A histidine on one of the target's helices sits where two helices of the starting binder meet it, with polar side chains on one side and a run of hydrophobic ones on the other. The target is an acyl-CoA dehydrogenase from Bacteroidota, and the binder is a 71-residue minibinder.

Target sequence: MTRILDERGWLGADIIGGKGNATLFLVIQHADQATQERYLPMMREAVAKGNAEGSSLALLEDRVALGQGKRQIYGSQIGRDNDTGEYFILPLEDPDKVDERRGQVGLDPLAEYPGNWDLTWDPVKYKEQLPALEAKQRQQRK

Starting binder: MSEVEQSRYDFALEVTGSEKEAEEFLDAFADLFEIVDDDDSEATIMQKGNKYADENPEALAALKYLLEKLL

Predicted starting complex, target first:
């Protein structure tokens, strides 16, 4: 898989079809962090050329940022508290403006995404919770 | 078999190239088909697929296999 991407770059929908492009994205999204970081610039270029979906790129950007110990950009990544069963948005940069950033990449507003996970988006409450979420993330990194 | 189930099967057969692999593919994604709504945007479907693959190792294995057949 990685040899083909190294030789040919990101295979866009024009080469492998829309479902093939989605499949490629999901496989990279679930690869190790070194692989994700290696192919992130290639996916950015493919999106700029119209050969990949900006909304899919946003998910990869978020996963890479979180893996680097940074806050995610678009709020696409959801954790679950195993003690309470509650879902929560993993650490997010500038929560008050997240919907502006999501709109720029073709994602729906954040409040609309989590319905299947019974998650309520409240940016005021979220900002109060954020220090605890970051402490939890630091423990999980090792 | 319903028209929806037949359509999913026909897609899986086209992609995998065999009835056995099509059935394995459909089994791996059975629960995802239950949480995708008819009016979901492509972005929402991708977010649901992303989360599903996070939680279902068999689905991720099926995607890796599918990718090899497409390349």
């Amino acid at each position: 898989m990685t040899r083909i991407l190294d030789e040919r770059g990101w295979l866009g929908a024009d080469i492998i079809g829309g479902k093939g492009n989605a499949t490629l994205f999901l496989v990279i999204q679930h690869a190790d962090q070194a692989t994700q970081e290696r192919y992130l610039p290639m996916m950015r270029e493919a999106v700029a050329k119209g050969n990949a979906e900006g909304s899919s790129l946003a998910l990869l950007e978020d996963r890479v940022a979180l893996g680097q110990g940074k806050r995610q950009i678009y709020g696409s990544q959801i954790g679950r508290d195993n003690d309470t069963g509650e879902y929560f948005i993993l650490p997010l940069e500038d929560p008050d403006k997240v919907d502006e950033r999501r709109g720029q990449v073709g994602l729906d507003p954040l409040a609309e995404y989590p319905g299947n996970w019974d998650l309520t988006w409240d940016p005021v409450k979220y900002k109060e919770q954020l220090p605890a979420l970051e402490a939890k993330q630091r423990q999980q990194r090792k | 078999m319903s028209e929806v189930e037949q359509s999913r099967y026909d897609f899986a057969l086209e992609v995998t190239g065999s009835e056995k692999e099509a059935e394995e593919f459909l089994d791996a994604f059975a629960d995802l088909f239950e949480i995708v709504d008819d009016d979901d945007s492509e972005a929402t479907i991708m977010q649901k697929g992303n989360k599903y693959a996070d939680e279902n190792p068999e689905a991720l294995a099926a995607l890796k296999y599918l990718l090899e057949k497409l390349l």

All structures here are computational predictions, and the outcomes come from scoring their interfaces, not from measurement. Each round mutates the baseline, meaning the best design so far.

## Round 1: A43S/E55D/L63I

Binder Ala43 rests on target Leu107, Glu55 grazes target Tyr87, and Leu63 lies against target Thr23 and Leu26. Scoring A43S/E55D/L63I suggests poorer binding, so the baseline stays. The variant has no reliable pose, which leaves the cause open.

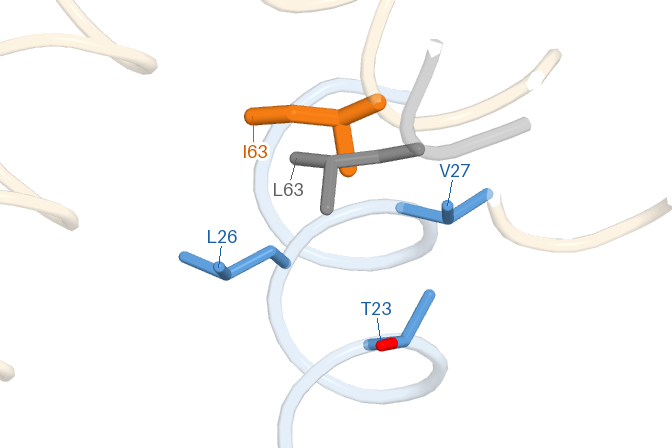
L63I laid onto the earlier pose, with the old side chain gray, the new one orange, and target Thr23, Leu26 and Val27 blue. Dashes in these pictures mark polar contacts in a single prediction; the discussion ignores those that don't recur across predictions.

## Round 2: Q47N/D54E/L71R

Binder Gln47 hydrogen-bonds to target Arg102 amid Leu59, Leu107 and Tyr113. Binder Asp54 pairs with target His30 and Arg63, and Leu71 touches target Ile4 and Leu11. The change seems to hurt predicted binding and is dropped. No dependable pose emerges, though resizing two polar side chains and charging a hydrophobic contact could each cost something.

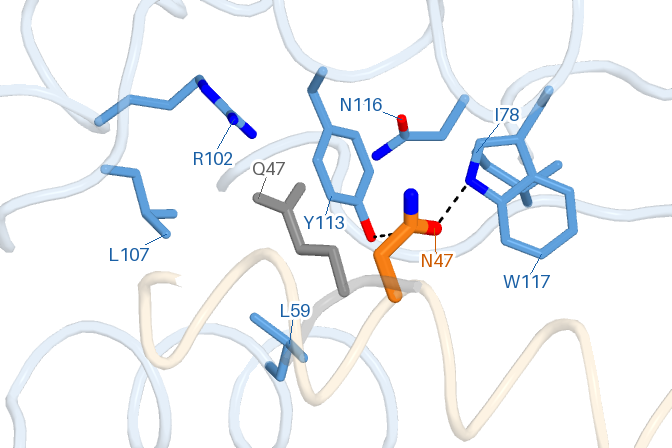
Q47N among target Leu59, Arg102, Leu107 and Tyr113.

## Round 3: A43Q

Ala43, on the binder's third helix, contacts target Leu107. The A43Q variant is predicted to be roughly affinity-neutral, and alanine stays. The complex is too uncertain to say where the glutamine goes.

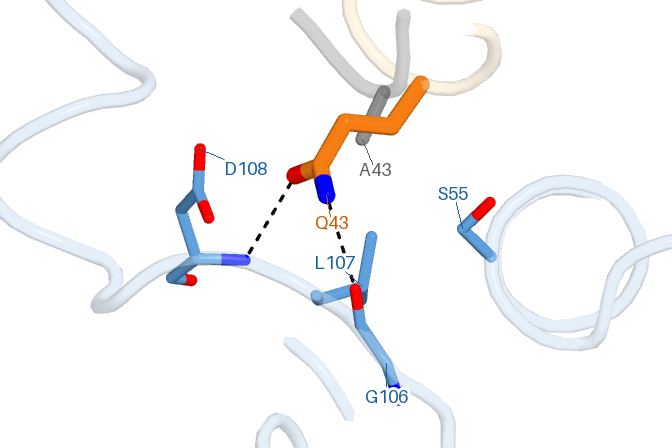
A43Q near target Gly106, Leu107 and Asp108.

## Round 4: G49Y/E55V/L60F

Binder Gly49 and Glu55 only brush target Leu26 and Tyr87, respectively, while Leu60 leans on target His30. Once these mutations are introduced, the modelled interaction weakens, and they are discarded. Two new aromatic rings might crowd the interface, but there is no trustworthy pose to check.

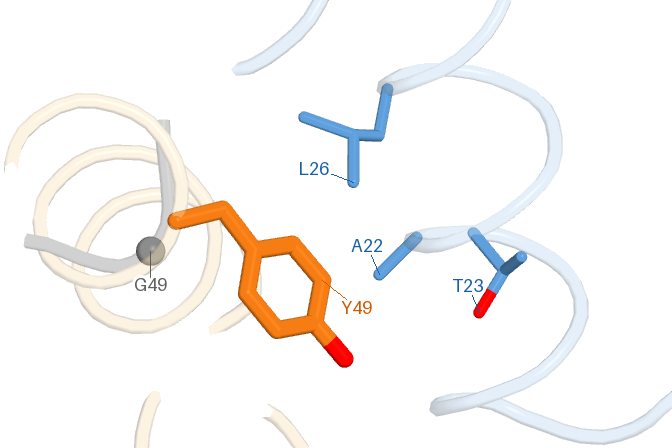
G49Y beside target Ala22, Thr23 and Leu26.

## Round 5: N50D

Binder Asn50 hydrogen-bonds to target Gln29, has a backbone hydrogen bond with His30 and touches Leu59. Under N50D, predicted binding is better, and this becomes the baseline.

Asp50 keeps those contacts and adds hydrogen bonds to target His30 and Gln77, plus a salt bridge to Arg63. Binder Glu55 also settles against target Tyr87. The likely reason for the gain is that aspartate fills nearly the same space as asparagine while offering the arginine a complementary charge.

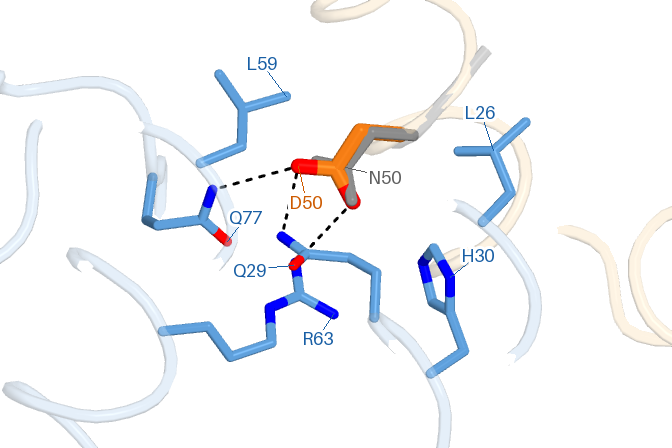
N50D with target Gln29, His30, Arg63 and Gln77.

## Round 6: F11Y/Q47M/K51F

Binder Phe11 lies against target Lys19, and Gln47 hydrogen-bonds to target Arg102 and Tyr113. Binder Lys51 bonds to the backbone of target Ile78 and runs alongside Tyr87 and Trp117. Scoring the trio suggests much poorer binding, so it is not kept. Phenylalanine cannot replace the lysine's hydrogen bond, but without a credible pose that is only one possible cause.

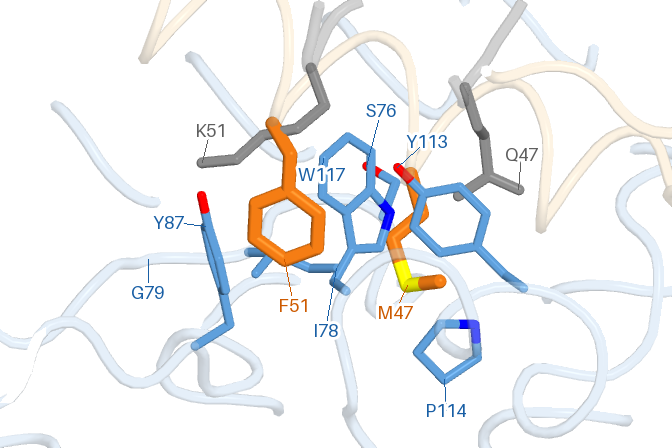
Q47M and K51F laid onto the earlier pose, near target Ile78, Tyr87, Tyr113 and Trp117.

## Round 7: D50W/E55Q/L71W

Binder Asp50 holds the polar network around target His30 and Arg63, Glu55 hydrogen-bonds to target Tyr87, and Leu71 meets target Ile4 and Leu11. The change seems to hurt badly in the prediction, and the baseline stands. The pose is unresolved. Swapping the aspartate for a bulky, uncharged ring is a natural suspect, though it is not tested alone.

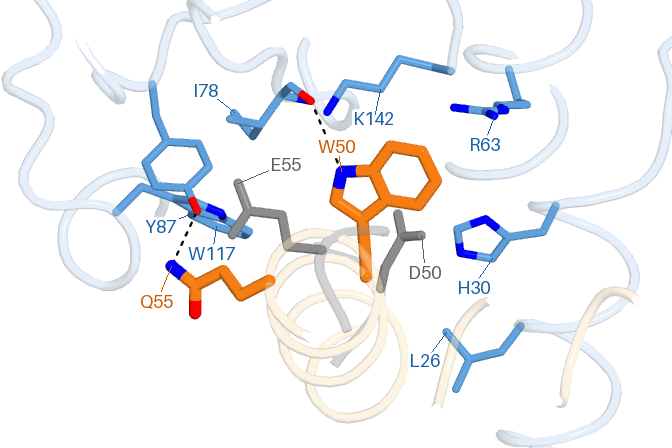
D50W and E55Q with target His30, Arg63, Tyr87 and Trp117.

## Round 8: L32F/I35M/K64E

Binder Leu32 has no lasting target contact, Ile35 touches target Trp117, and Lys64 touches target Val27. This variant is predicted to be strongly affinity-enhancing, and all three mutations carry forward.

Met35 and Glu64 keep the same partners, and Phe32 still lacks a steady one. Binder Phe11 gains target Gly20, Leu70 gains target Ile16 and Gly20, and Leu63 loses target Thr23. The helices may seat better, but the contacts do not clearly explain so large a gain or single out a mutation.

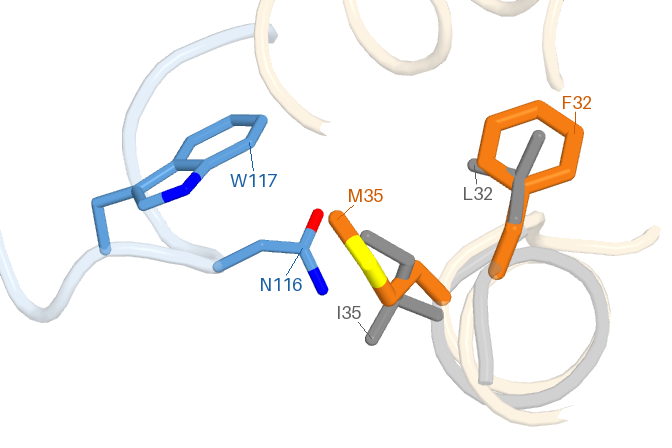
I35M and L32F with target Asn116 and Trp117.

## Round 9: F11Y/Q47R/E55S

Binder Phe11 covers target Lys19 and Gly20, Gln47 bonds to target Arg102 and Tyr113, and Glu55 bonds to target Tyr87. Once the three mutations are in, the computed interaction weakens sharply, so they are dropped. An arginine facing target Arg102 could be repelled, although no reliable pose backs that up.

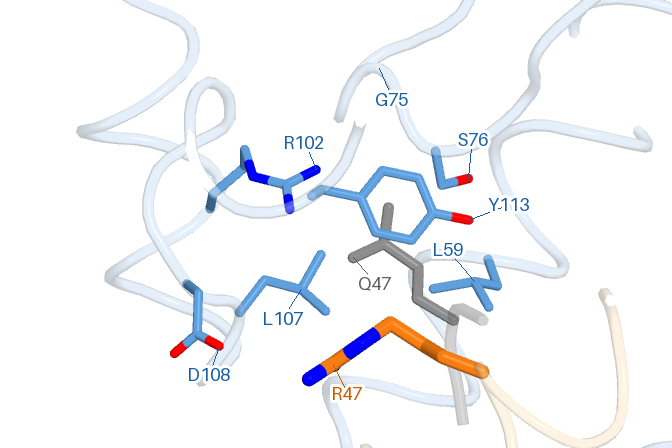
Q47R near target Leu59, Arg102, Asp108 and Tyr113.

## Round 10: K51V

Binder Lys51 hydrogen-bonds to the backbone of target Ile78 and contacts Ile78, Tyr87 and Trp117. Under K51V, predicted binding is essentially unaffected, and lysine stays. Valine keeps only the packing against Ile78 and Trp117, which suggests that the hydrogen bond adds little net benefit.

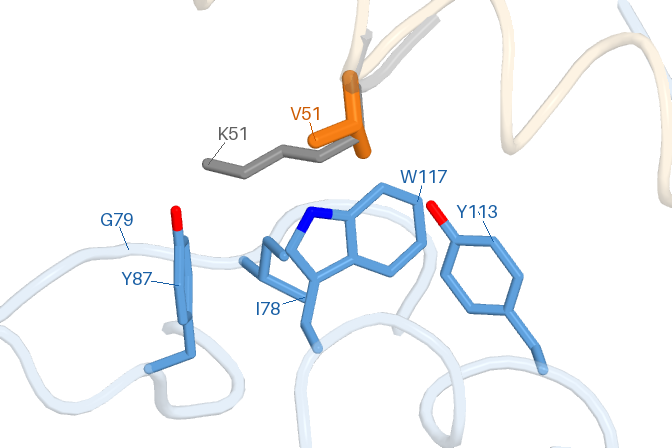
K51V against target Ile78, Tyr87 and Trp117.

## Round 11: A53Q/D54N/E55Q

Binder Ala53 touches target His30, Asp54 bonds to that histidine and forms a salt bridge with target Arg63, and Glu55 bonds to target Tyr87. Scoring this set suggests far poorer binding, and it is set aside. Losing negative charge near Arg63 is a plausible cause, but the pose is uncertain and the mutations cannot be separated.

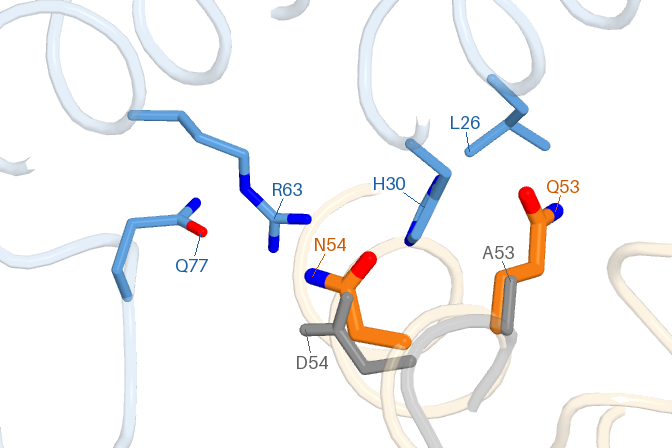
D54N and A53Q laid onto the earlier pose, with target Leu26, His30, Arg63 and Gln77.

## Round 12: F11N/D27E/A53L

Binder Phe11 sits on target Lys19 and Gly20, Asp27 has no consistent target partner, and Ala53 meets target His30. The change seems to do next to nothing to predicted binding, so the baseline holds.

Leu53 reaches target Leu26 as well as His30, while Asn11 only skims target Lys19 and binder Leu70 loses target Ile16 and Gly20. Glu27 remains unengaged. Gains and losses in packing may be cancelling.

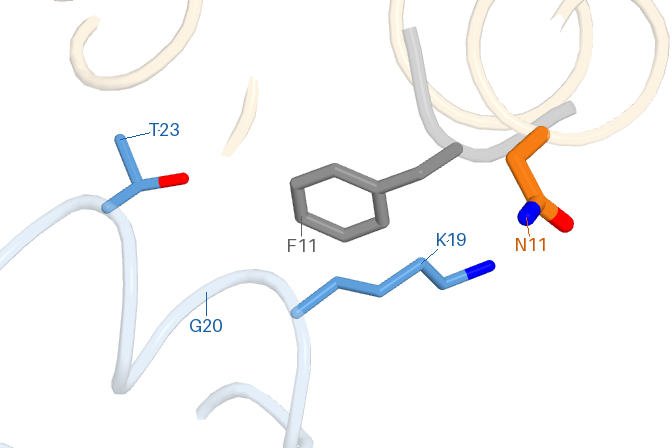
F11N beside target Lys19, Gly20 and Thr23.

## Round 13: S7K/Q47P/E64K

Binder Ser7 hydrogen-bonds to target Lys19, Gln47 bonds to target Arg102 and Tyr113, and Glu64 rests on target Val27. The variant is predicted to be strongly affinity-reducing and is not adopted.

The binder shifts. Lys7 has no steady contact, Pro47 touches target Leu59 and Tyr113 without the hydrogen bonds, and Lys64 just reaches target His30. Proline may distort the helix, though either lysine could contribute.

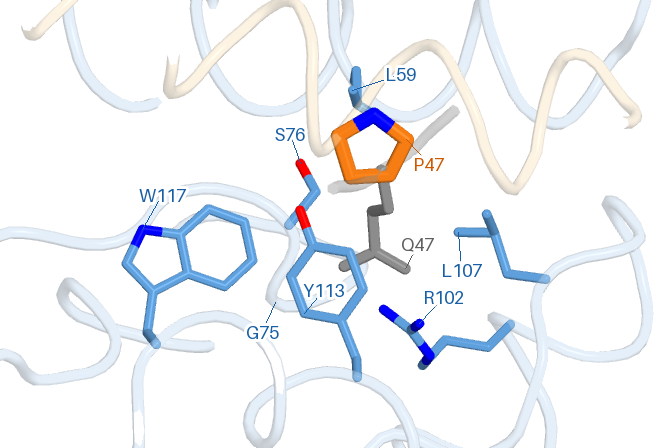
Q47P among target Leu59, Arg102 and Tyr113.

## Round 14: R8F/Q47V/A53L

Binder Arg8 grazes target Ala22, Gln47 lies against target Leu59 and Tyr113 while bonding to Arg102, and Ala53 touches target His30. Once these mutations are introduced, the modelled interaction strengthens, giving a new baseline.

Val47 gives up the hydrogen bonds and nestles against target Leu59, Tyr113 and Pro114. Binder Lys48 also gains Pro114, Leu53 adds target Leu26, and Phe8 has no steady contact. Better hydrophobic packing is the likely reason, but no single mutation can take the credit.

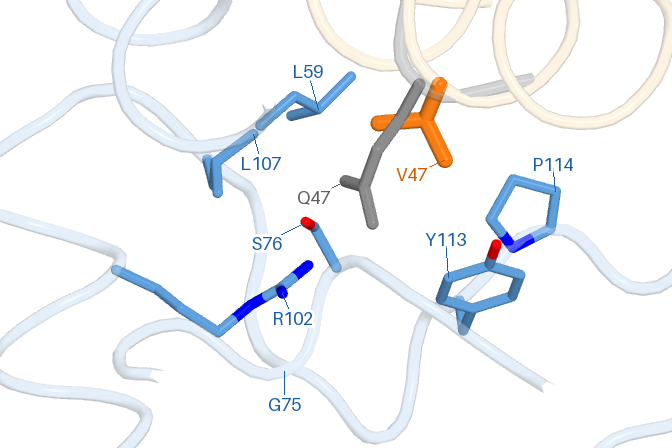
Q47V with target Leu59, Tyr113 and Pro114.

## Round 15: L63I

Leu63, on the binder's fourth helix, fits against target Thr23, Leu26 and Val27. Under L63I, predicted binding is much worse, so leucine stays.

Ile63 trades target Thr23 for His30, the pose moves, and binder Phe11 loses target Lys19 and Gly20. Isoleucine branches closer to the backbone, which probably spoils the fit between the helices. The same mutation may have contributed in round 1.

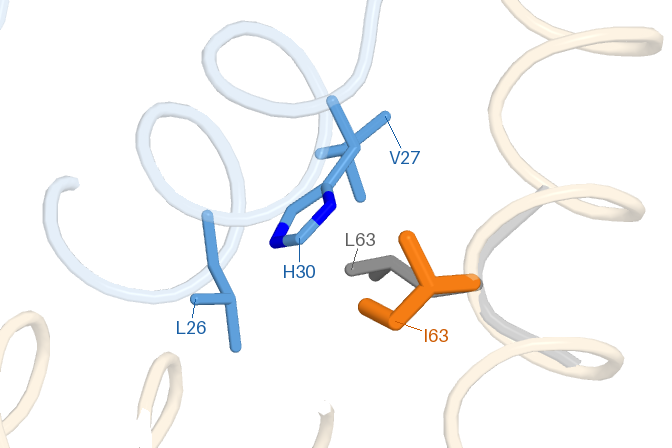
L63I with the old binder laid onto the new pose, near target Leu26, Val27 and His30.

## Round 16: V47M

Binder Val47 contacts target Leu59, Tyr113 and Pro114. Scoring V47M suggests poorer binding, and valine is kept.

Methionine extends to target Ser76, Arg102 and Leu107 but loses Pro114. Binder Met35, Lys48 and Glu55 also lose contacts with target Asn116, Pro114 and Trp117, respectively. The longer side chain may prop the binder away from that loop.

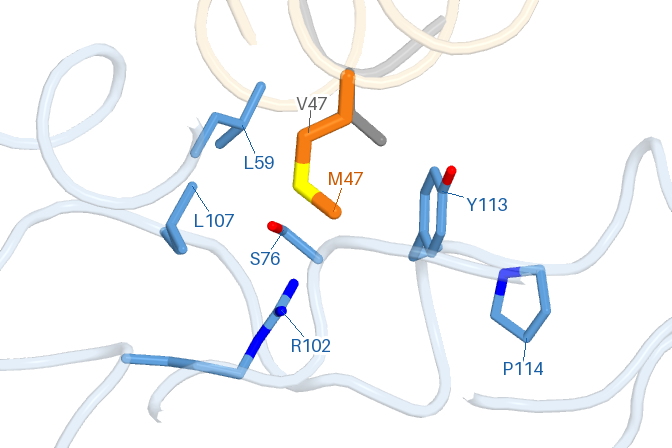
V47M among target Leu59, Ser76, Arg102, Leu107, Tyr113 and Pro114.

## What this target wants

The best design comes from round 14. It carries R8F/L32F/I35M/Q47V/N50D/A53L/K64E and is predicted to bind far better than the start.

Final binder: MSEVEQSFYDFALEVTGSEKEAEEFLDAFADFFEMVDDDDSEATIMVKGDKYLDENPEALAALEYLLEKLL

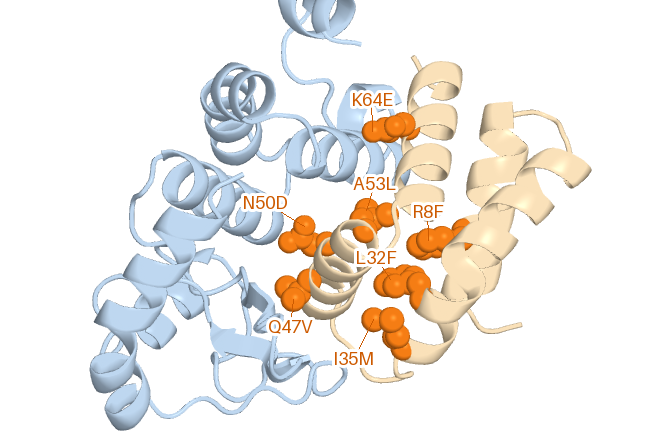
The final complex, with the target pale blue, the binder pale orange and the side chains that differ from the start as orange spheres.

The predictions favor short acidic side chains facing target His30 and Arg63. Aspartate at binder position 50 has the cleanest support, while Asp54 looks useful but is only ever changed alongside other residues.

Around that polar center, they favor hydrophobic side chains of the right shape. That means leucine at binder position 63, against target Thr23, Leu26 and Val27, and compact valine over methionine at 47. Binder Met46, Leu53, Leu60 and Leu67 extend the packing along the same target helix that Leu63 meets. Binder Met35, Lys48 and Lys51 cover target Trp117, with valine doing about as well at 51.

They argue against isoleucine at 63 and, less certainly because the mutations come in groups, against bulk at 49 or 50, loss of charge at 54, and proline or arginine at 47. A side chain that touches more of the target is not necessarily favored if its neighbors lose their hold.